# Remodelling a nanobody against a putative zinc ribbon protein

The target is a putative zinc ribbon domain-containing protein from Eubacteriales, or possibly one domain of it. The binder is a 122-residue nanobody, numbered sequentially rather than by an antibody scheme.

Target sequence: MKICIACGMPMKKKEDYAMEDESKDYCIYCARPDGSMQSYEEKLMGMTEFIIRTQGLDKEAAENAAKGMMEKLPAWK

Starting nanobody: QVQLQESGGGSVQAGGSLTLSCAASGYTDDIYAVGWFRQAPGKENEGVAAIFGVVGVTTYADSVKGRFTISRDNAKDTVYLRMNSLKPEDTAIYYCASTTKFDEYNGKYEYWGQGTQVTVSS

Computed backbone of the complex, before any changes:
């Protein structure tokens, strides 16, 4: 089982990988429609929105949490 | 599938402490995030705390910051919510929930426990 370098999601099945391509090291949710990996800014916005939507945190707190996650992941070091 | 079971609820006096547990079973390797939610009588369900990803980044609602701590024991597939300095307004049914996918725009907490009652008397 591989871990997405951009968001930390486990990739267990082929469809979890970007473009269903098991040679990729990032997941489908971190890919753009053309299969390329999202930028730092795109991923930060997406993670922030996920945290706001699912936990109801204010934007500043959610953004700080998202930055904290990203700074520890391989794609953003 | 993932199954979640809460425990540790009960009645305490204001200023007291409780620790809730959320035991996960089934396809637990699929879990990406676990959150604690609560619903007080006559109120909507609200997020309390969550722990995200392999790194274990934590988030808290403003109303519980400094009083509640979420933590995780991966060896036991269990997430804890330590609640200190409890107030009557913390009285609610507490639910743990999990998600297995980081779908930023369409994802949600998919699996929910049955809930555990916490009652804080003044």

The site combines the target's N-terminal region, around C7 to K12, with helical surfaces bearing M47, F50, R53, T54, Q55 and M69. The nanobody meets it mainly through its three CDR loops. All structures and outcomes here are computed predictions, and none comes from an assay. Each mutant is built on and compared with the best design so far, called the template.

## 1. T99I+K101R+E104V+G107A

In CDR3, T99 grazes the target's F50, and K101 its M9, Y29 and F50. Binder E104 forms a salt bridge with target K43, packs on G46 and hydrogen-bonds to the M47 backbone. The backbones of E104 and G107 both bond to target R53.

Should these substitutions be adopted, the target is predicted to be held more tightly, so this becomes the template. I99 packs against the target's F50 and T54, V104 against G46 and F50, and A107 against F50 and R53. R101 lies on target M9 and Y29, hydrogen-bonds to Y29 and forms a salt bridge with D16. Nonpolar cover for F50 and arginine's longer reach plausibly outweigh the lost polar bonds, though no one substitution can take the credit.

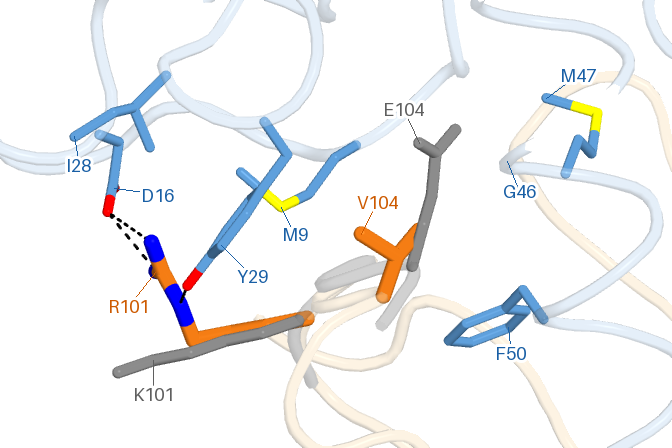
E104V and K101R near target M9, D16, Y29, G46 and F50, with old side chains gray, new ones orange and target residues blue. These views use one predicted model apiece and draw its polar contacts as dashes; some don't hold up in repeat predictions, and the text doesn't count them.

## 2. V34M

V34, in CDR1, has no steady contact with the target. The calculations indicate that V34M is roughly neutral toward complex formation, and the template stays. Methionine makes no steady contact either, which probably explains the indifference.

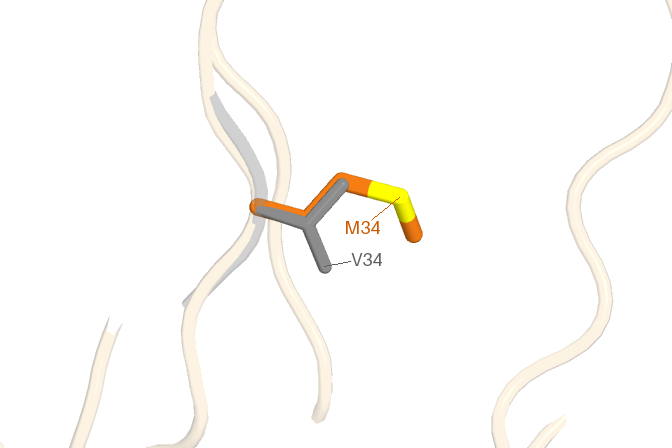
V34M, with no target residue near enough to draw.

## 3. Y109N

Y109, in CDR3, packs on the target's T54 and Q55 and hydrogen-bonds to Q55. Introducing Y109N greatly decreases predicted affinity, and it is dropped. The mutant cannot be placed reliably on the target. Asparagine can hydrogen-bond, but it probably lacks the reach and flat packing surface that tyrosine brings to this helix.

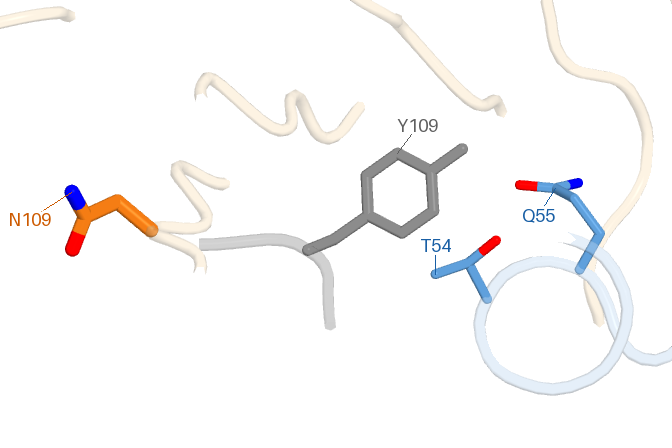
Y109N laid onto the template's pose, beside target T54 and Q55.

## 4. D29S+V55Y+R101Q+D103Y

Binder D29 brushes the target's P10 and K12, V55 rests on K72, and D103 on Y29. R101 holds the target's M9, Y29 and D16.

With these substitutions the target is expected to be held far more weakly, so the template stands. S29 only grazes target K12, Y55 shifts to L73 and P74, and Y103 stays on Y29. Q101 has no steady contact, and being neutral it cannot form the D16 salt bridge. That loss is a likely contributor, although it is not isolated.

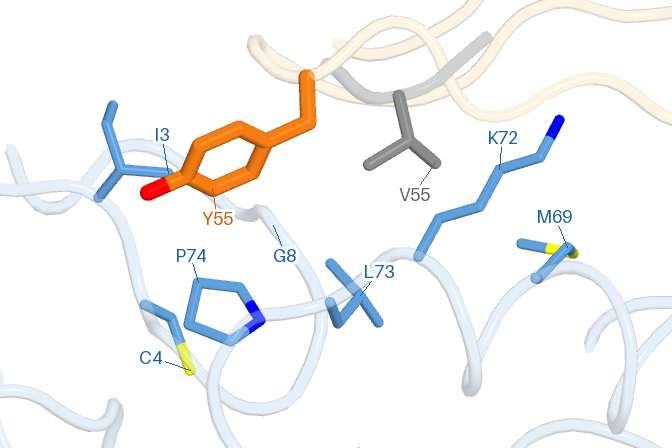
V55Y near target M69, K72, L73 and P74.

## 5. Y32A+Y105E

Y32, in CDR1, hydrogen-bonds to the backbone of target C7 and packs on G8, M9 and F50. Y105, in CDR3, has no steady contact.

The calculations indicate that this pair favors complex formation, and both are carried forward. A32 merely grazes target P10, and E105 target R53, so their own contacts do not explain the gain. Elsewhere, binder F102 now reaches target M69 and V57 reaches G68, while F52 leaves F50. Removing a bulky ring may let the loops settle differently, or glutamate may suit the nearby positive charge.

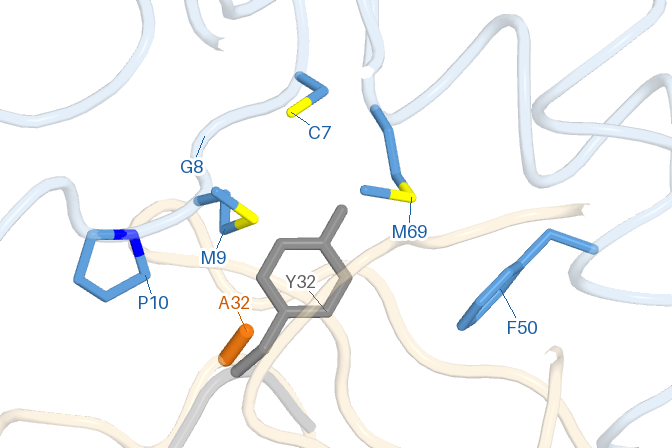
Y32A beside target C7, G8, M9, P10 and F50.

## 6. D29Y+F52L+F102M+Y109F

Binder D29 packs on target M1, and F52 on I51, Q55 and M69. F102 sits among the target's C7, M9, M47, F50 and M69, while Y109 holds T54 and Q55.

Introducing this set sharply lowers computed affinity, and it is discarded. Y29 of the binder only brushes the target's M1 and P10. L52 keeps just I51, M102 loses M69, and F109, lacking the hydroxyl, keeps T54 but loses Q55. Binder T59 picks up a hydrogen bond to Q55, but the thinner packing probably counts for more.

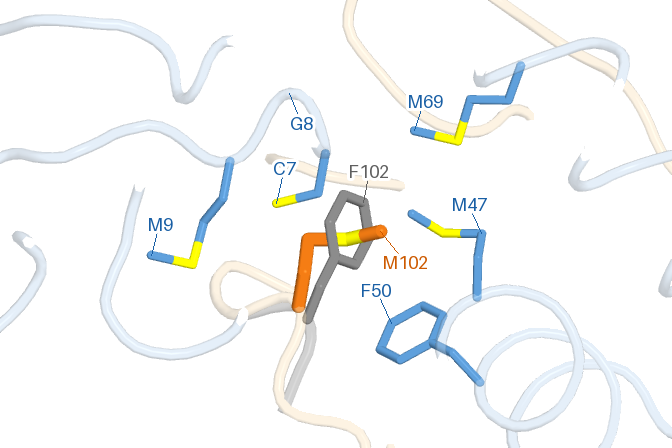
F102M among target C7, M9, M47, F50 and M69.

## 7. V55L+R101K+F102M+A107D

Binder V55 touches target K72, R101 pairs with D16, F102 occupies the hydrophobic patch around M9 and M47, and A107 lies on F50 and R53.

Should these be adopted, the predicted hold on the target weakens greatly, so the template is kept. No dependable pose emerges. The substitutions look conservative apart from A107D, which may put a charge against the F50 ring, but any of them could contribute.

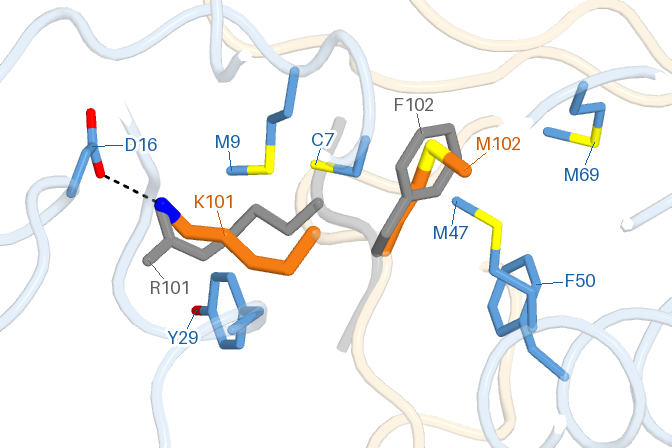
F102M and R101K with target M9, D16, Y29, M47 and F50.

## 8. G53I

G53, in CDR2, makes no steady contact with the target. The calculations indicate that G53I strongly favors complex formation, and it joins the template.

Isoleucine has no steady contact either. Binder V57 trades target G68 for K72, F102 leaves M69, and V104 leaves F50, none of which explains so large a gain. Replacing flexible glycine with a β-branched residue may steady CDR2 in a shape that suits the site.

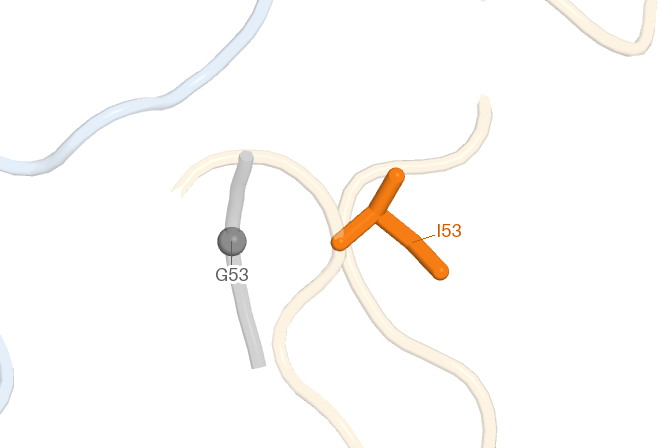
G53I, with no target residue within drawing distance.

## 9. V54I+V55N+F102G+E105M

Binder V54 packs on target I3, and V55 on M69, K72 and L73. F102 contacts the target's C7, M9, M47 and F50, while E105 skims R53.

Introducing these substitutions causes a large fall in predicted affinity, and none is retained. The modelling finds no convincing complex. Glycine would vacate the hydrophobic patch and asparagine would set a polar group against M69 and L73, either of which could be costly.

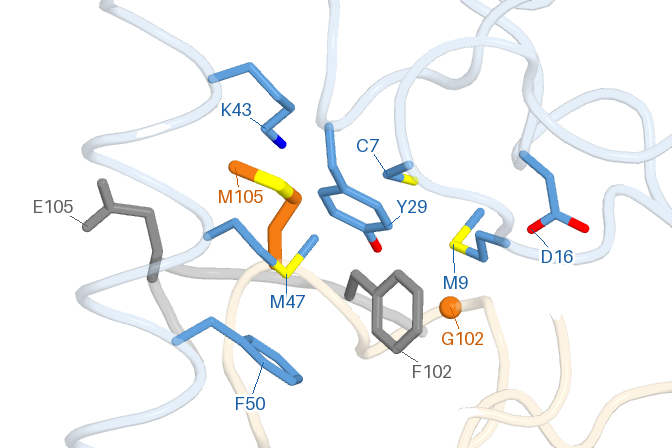
F102G and E105M laid onto the template's pose, near target M9, Y29, K43, M47 and F50.

## 10. V104F+E110R

In CDR3, V104 packs on the target's G46 and E49, and its backbone hydrogen-bonds to R53. E110 has no steady contact.

With this pair the target is expected to be held much more weakly, and the template is unchanged. The binding pose is too uncertain to read. The larger ring may crowd the helix, or the charge reversal may disturb CDR3; this mutant cannot separate the two.

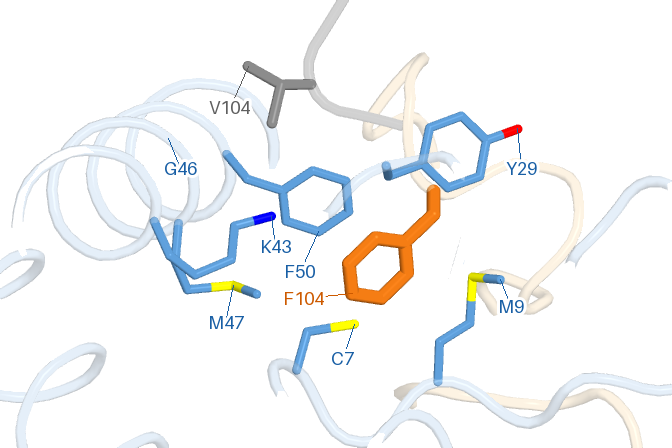
V104F laid onto the template's pose, near target K43, G46, M47 and F50.

## 11. F52D+T59A+E105A+Y109Q

In CDR2, F52 packs on the target's I51 and M69, and T59 on L57. In CDR3, E105 skims target R53, while Y109 lies on T54 and bonds to Q55.

The calculations indicate that this combination strongly disfavors complex formation, so it is set aside. No reliable pose is found. Aspartate is a poor partner for I51 and M69, and the ring at binder position 109 is lost too, so there is more than one plausible cause.

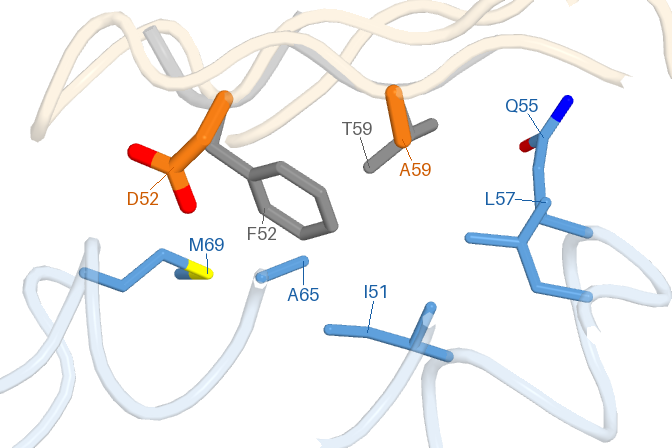
F52D and T59A laid onto the template's pose, by target I51, Q55, L57 and M69.

## 12. F102S

Binder F102 nestles among the target's C7, M9, M47 and F50. Introducing F102S alone greatly reduces predicted affinity, and phenylalanine stays. The mutant has no well-defined position on the target. A small polar serine presumably leaves this sulfur-rich, nonpolar patch unfilled, which marks F102 as an anchor.

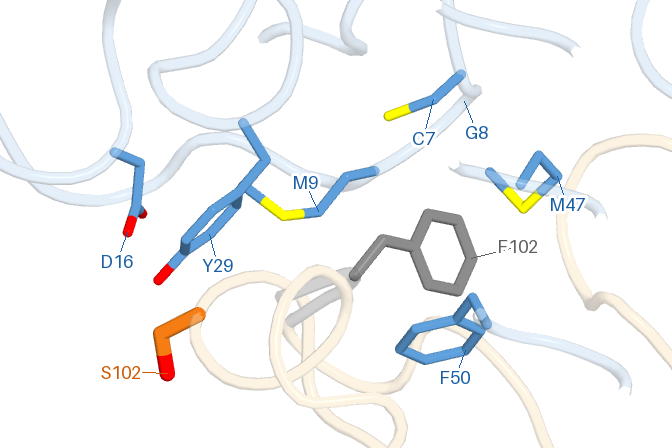
F102S laid onto the template's pose, amid target C7, M9, M47 and F50.

## 13. V104F

Here the valine resting on target G46 and E49 is replaced on its own. Should V104F be adopted, the target is predicted to be held more weakly, so valine remains.

F104 keeps the backbone bond to target R53 and packs on Y29, G46, M47 and F50, but binder F102 loses M47. The new ring appears to compete with the anchor for space. The penalty is milder than in mutant 10, suggesting that E110R adds harm there.

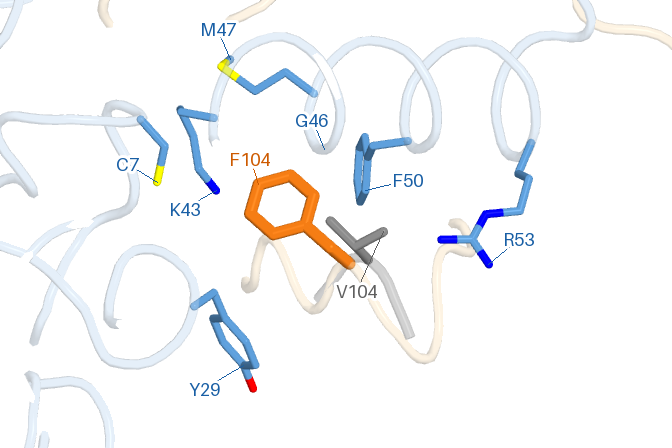
V104F among target Y29, G46, M47, F50 and R53.

## 14. T100D

T100, in CDR3, only lightly touches the target's M9 and K12. The calculations indicate that T100D leaves complex formation about as favorable, and it is not taken up. Aspartate grazes M9, P10 and K12 without forming a salt bridge, so it is probably too peripheral to exploit the lysine.

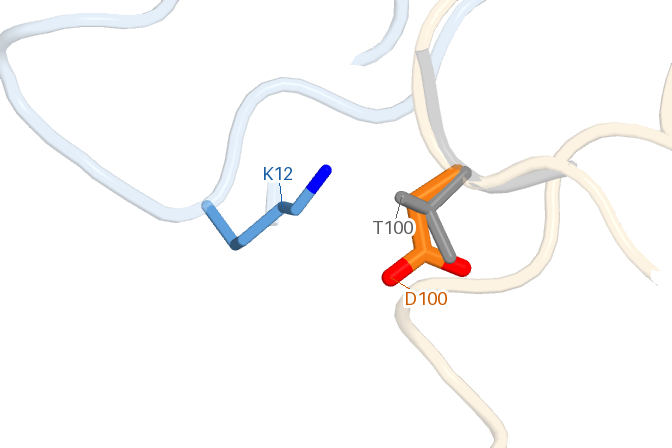
T100D beside target K12.

## 15. V57P+D103G

Binder V57 packs on the target's M69 and K72, and D103 on Y29. Introducing both substitutions steeply decreases computed affinity, and the template is retained. No trustworthy pose results. Proline restricts the backbone and glycine loosens it, so either could reshape a binding loop as well as alter its packing.

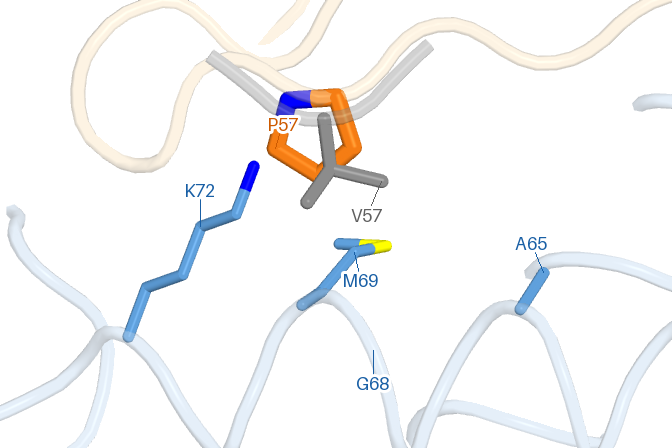
V57P laid onto the template's pose, near target A65, G68, M69 and K72.

## 16. V57H+I99T+F102Y+Y109I

Binder V57 lies on target M69 and K72, I99 on F50 and T54, and F102 in its hydrophobic patch. Y109 holds the target's T54 and Q55.

With these substitutions the target is expected to be held far more weakly, and they are rejected. H57 packs on G68, M69 and K72 and gains hydrogen bonds to K72 and the A65 backbone, while Y102 keeps the phenylalanine's contacts. However, T99 loses T54, I109 loses the Q55 bond, and binder T59 leaves L57. These losses, or a hydroxyl in the nonpolar patch, may outweigh the new bonds.

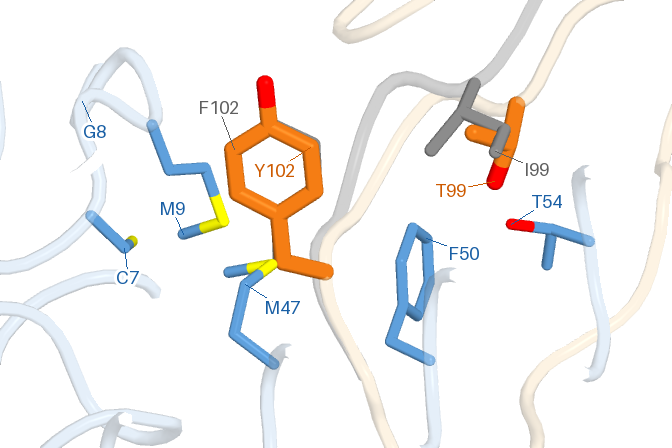
F102Y and I99T with target C7, M9, M47, F50 and T54.

## What this target wants from a binder

The best design is mutant 8, carrying Y32A+G53I+T99I+K101R+E104V+Y105E+G107A. It is predicted to bind far better than the starting nanobody, with a confidently modelled interface.

Final nanobody: QVQLQESGGGSVQAGGSLTLSCAASGYTDDIAAVGWFRQAPGKENEGVAAIFIVVGVTTYADSVKGRFTISRDNAKDTVYLRMNSLKPEDTAIYYCASITRFDVENAKYEYWGQGTQVTVSS

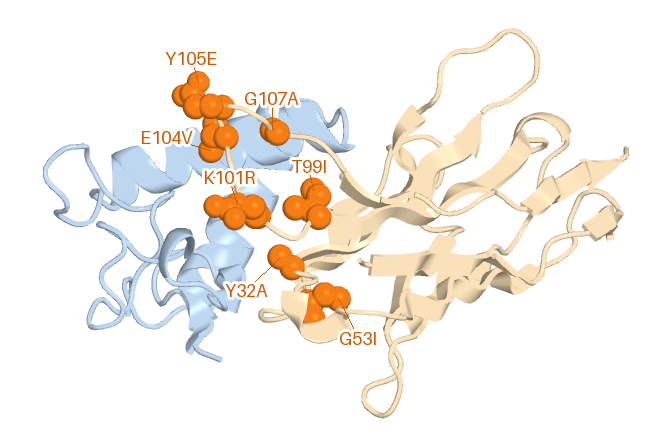
The final complex, with the target pale blue, the binder pale orange and side chains that differ from the start as orange spheres.

The predictions favor a hydrophobic CDR3 core with polar contacts at its edges. The clearest single-substitution evidence supports phenylalanine at binder position 102, against target C7, M9, M47 and F50, and tyrosine at 109, against T54 and Q55. Compact valine is preferred to phenylalanine at 104, beside target G46. Isoleucine is strongly preferred to glycine at 53, despite making no steady contact.

Support for the rest comes from grouped substitutions. Nonpolar I99 and A107 cover target F50, R101 pairs with target D16, and A32 with E105 improves on the original tyrosines. In CDR2, hydrophobic F52, V55 and V57 gather around target M69.

The predictions argue against small polar residues at 102 or 109 and extra bulk at 104. Less directly, they discourage charges against the nonpolar patches and new glycines or prolines in the contact loops. Extra contacts alone are no guarantee of better predicted binding.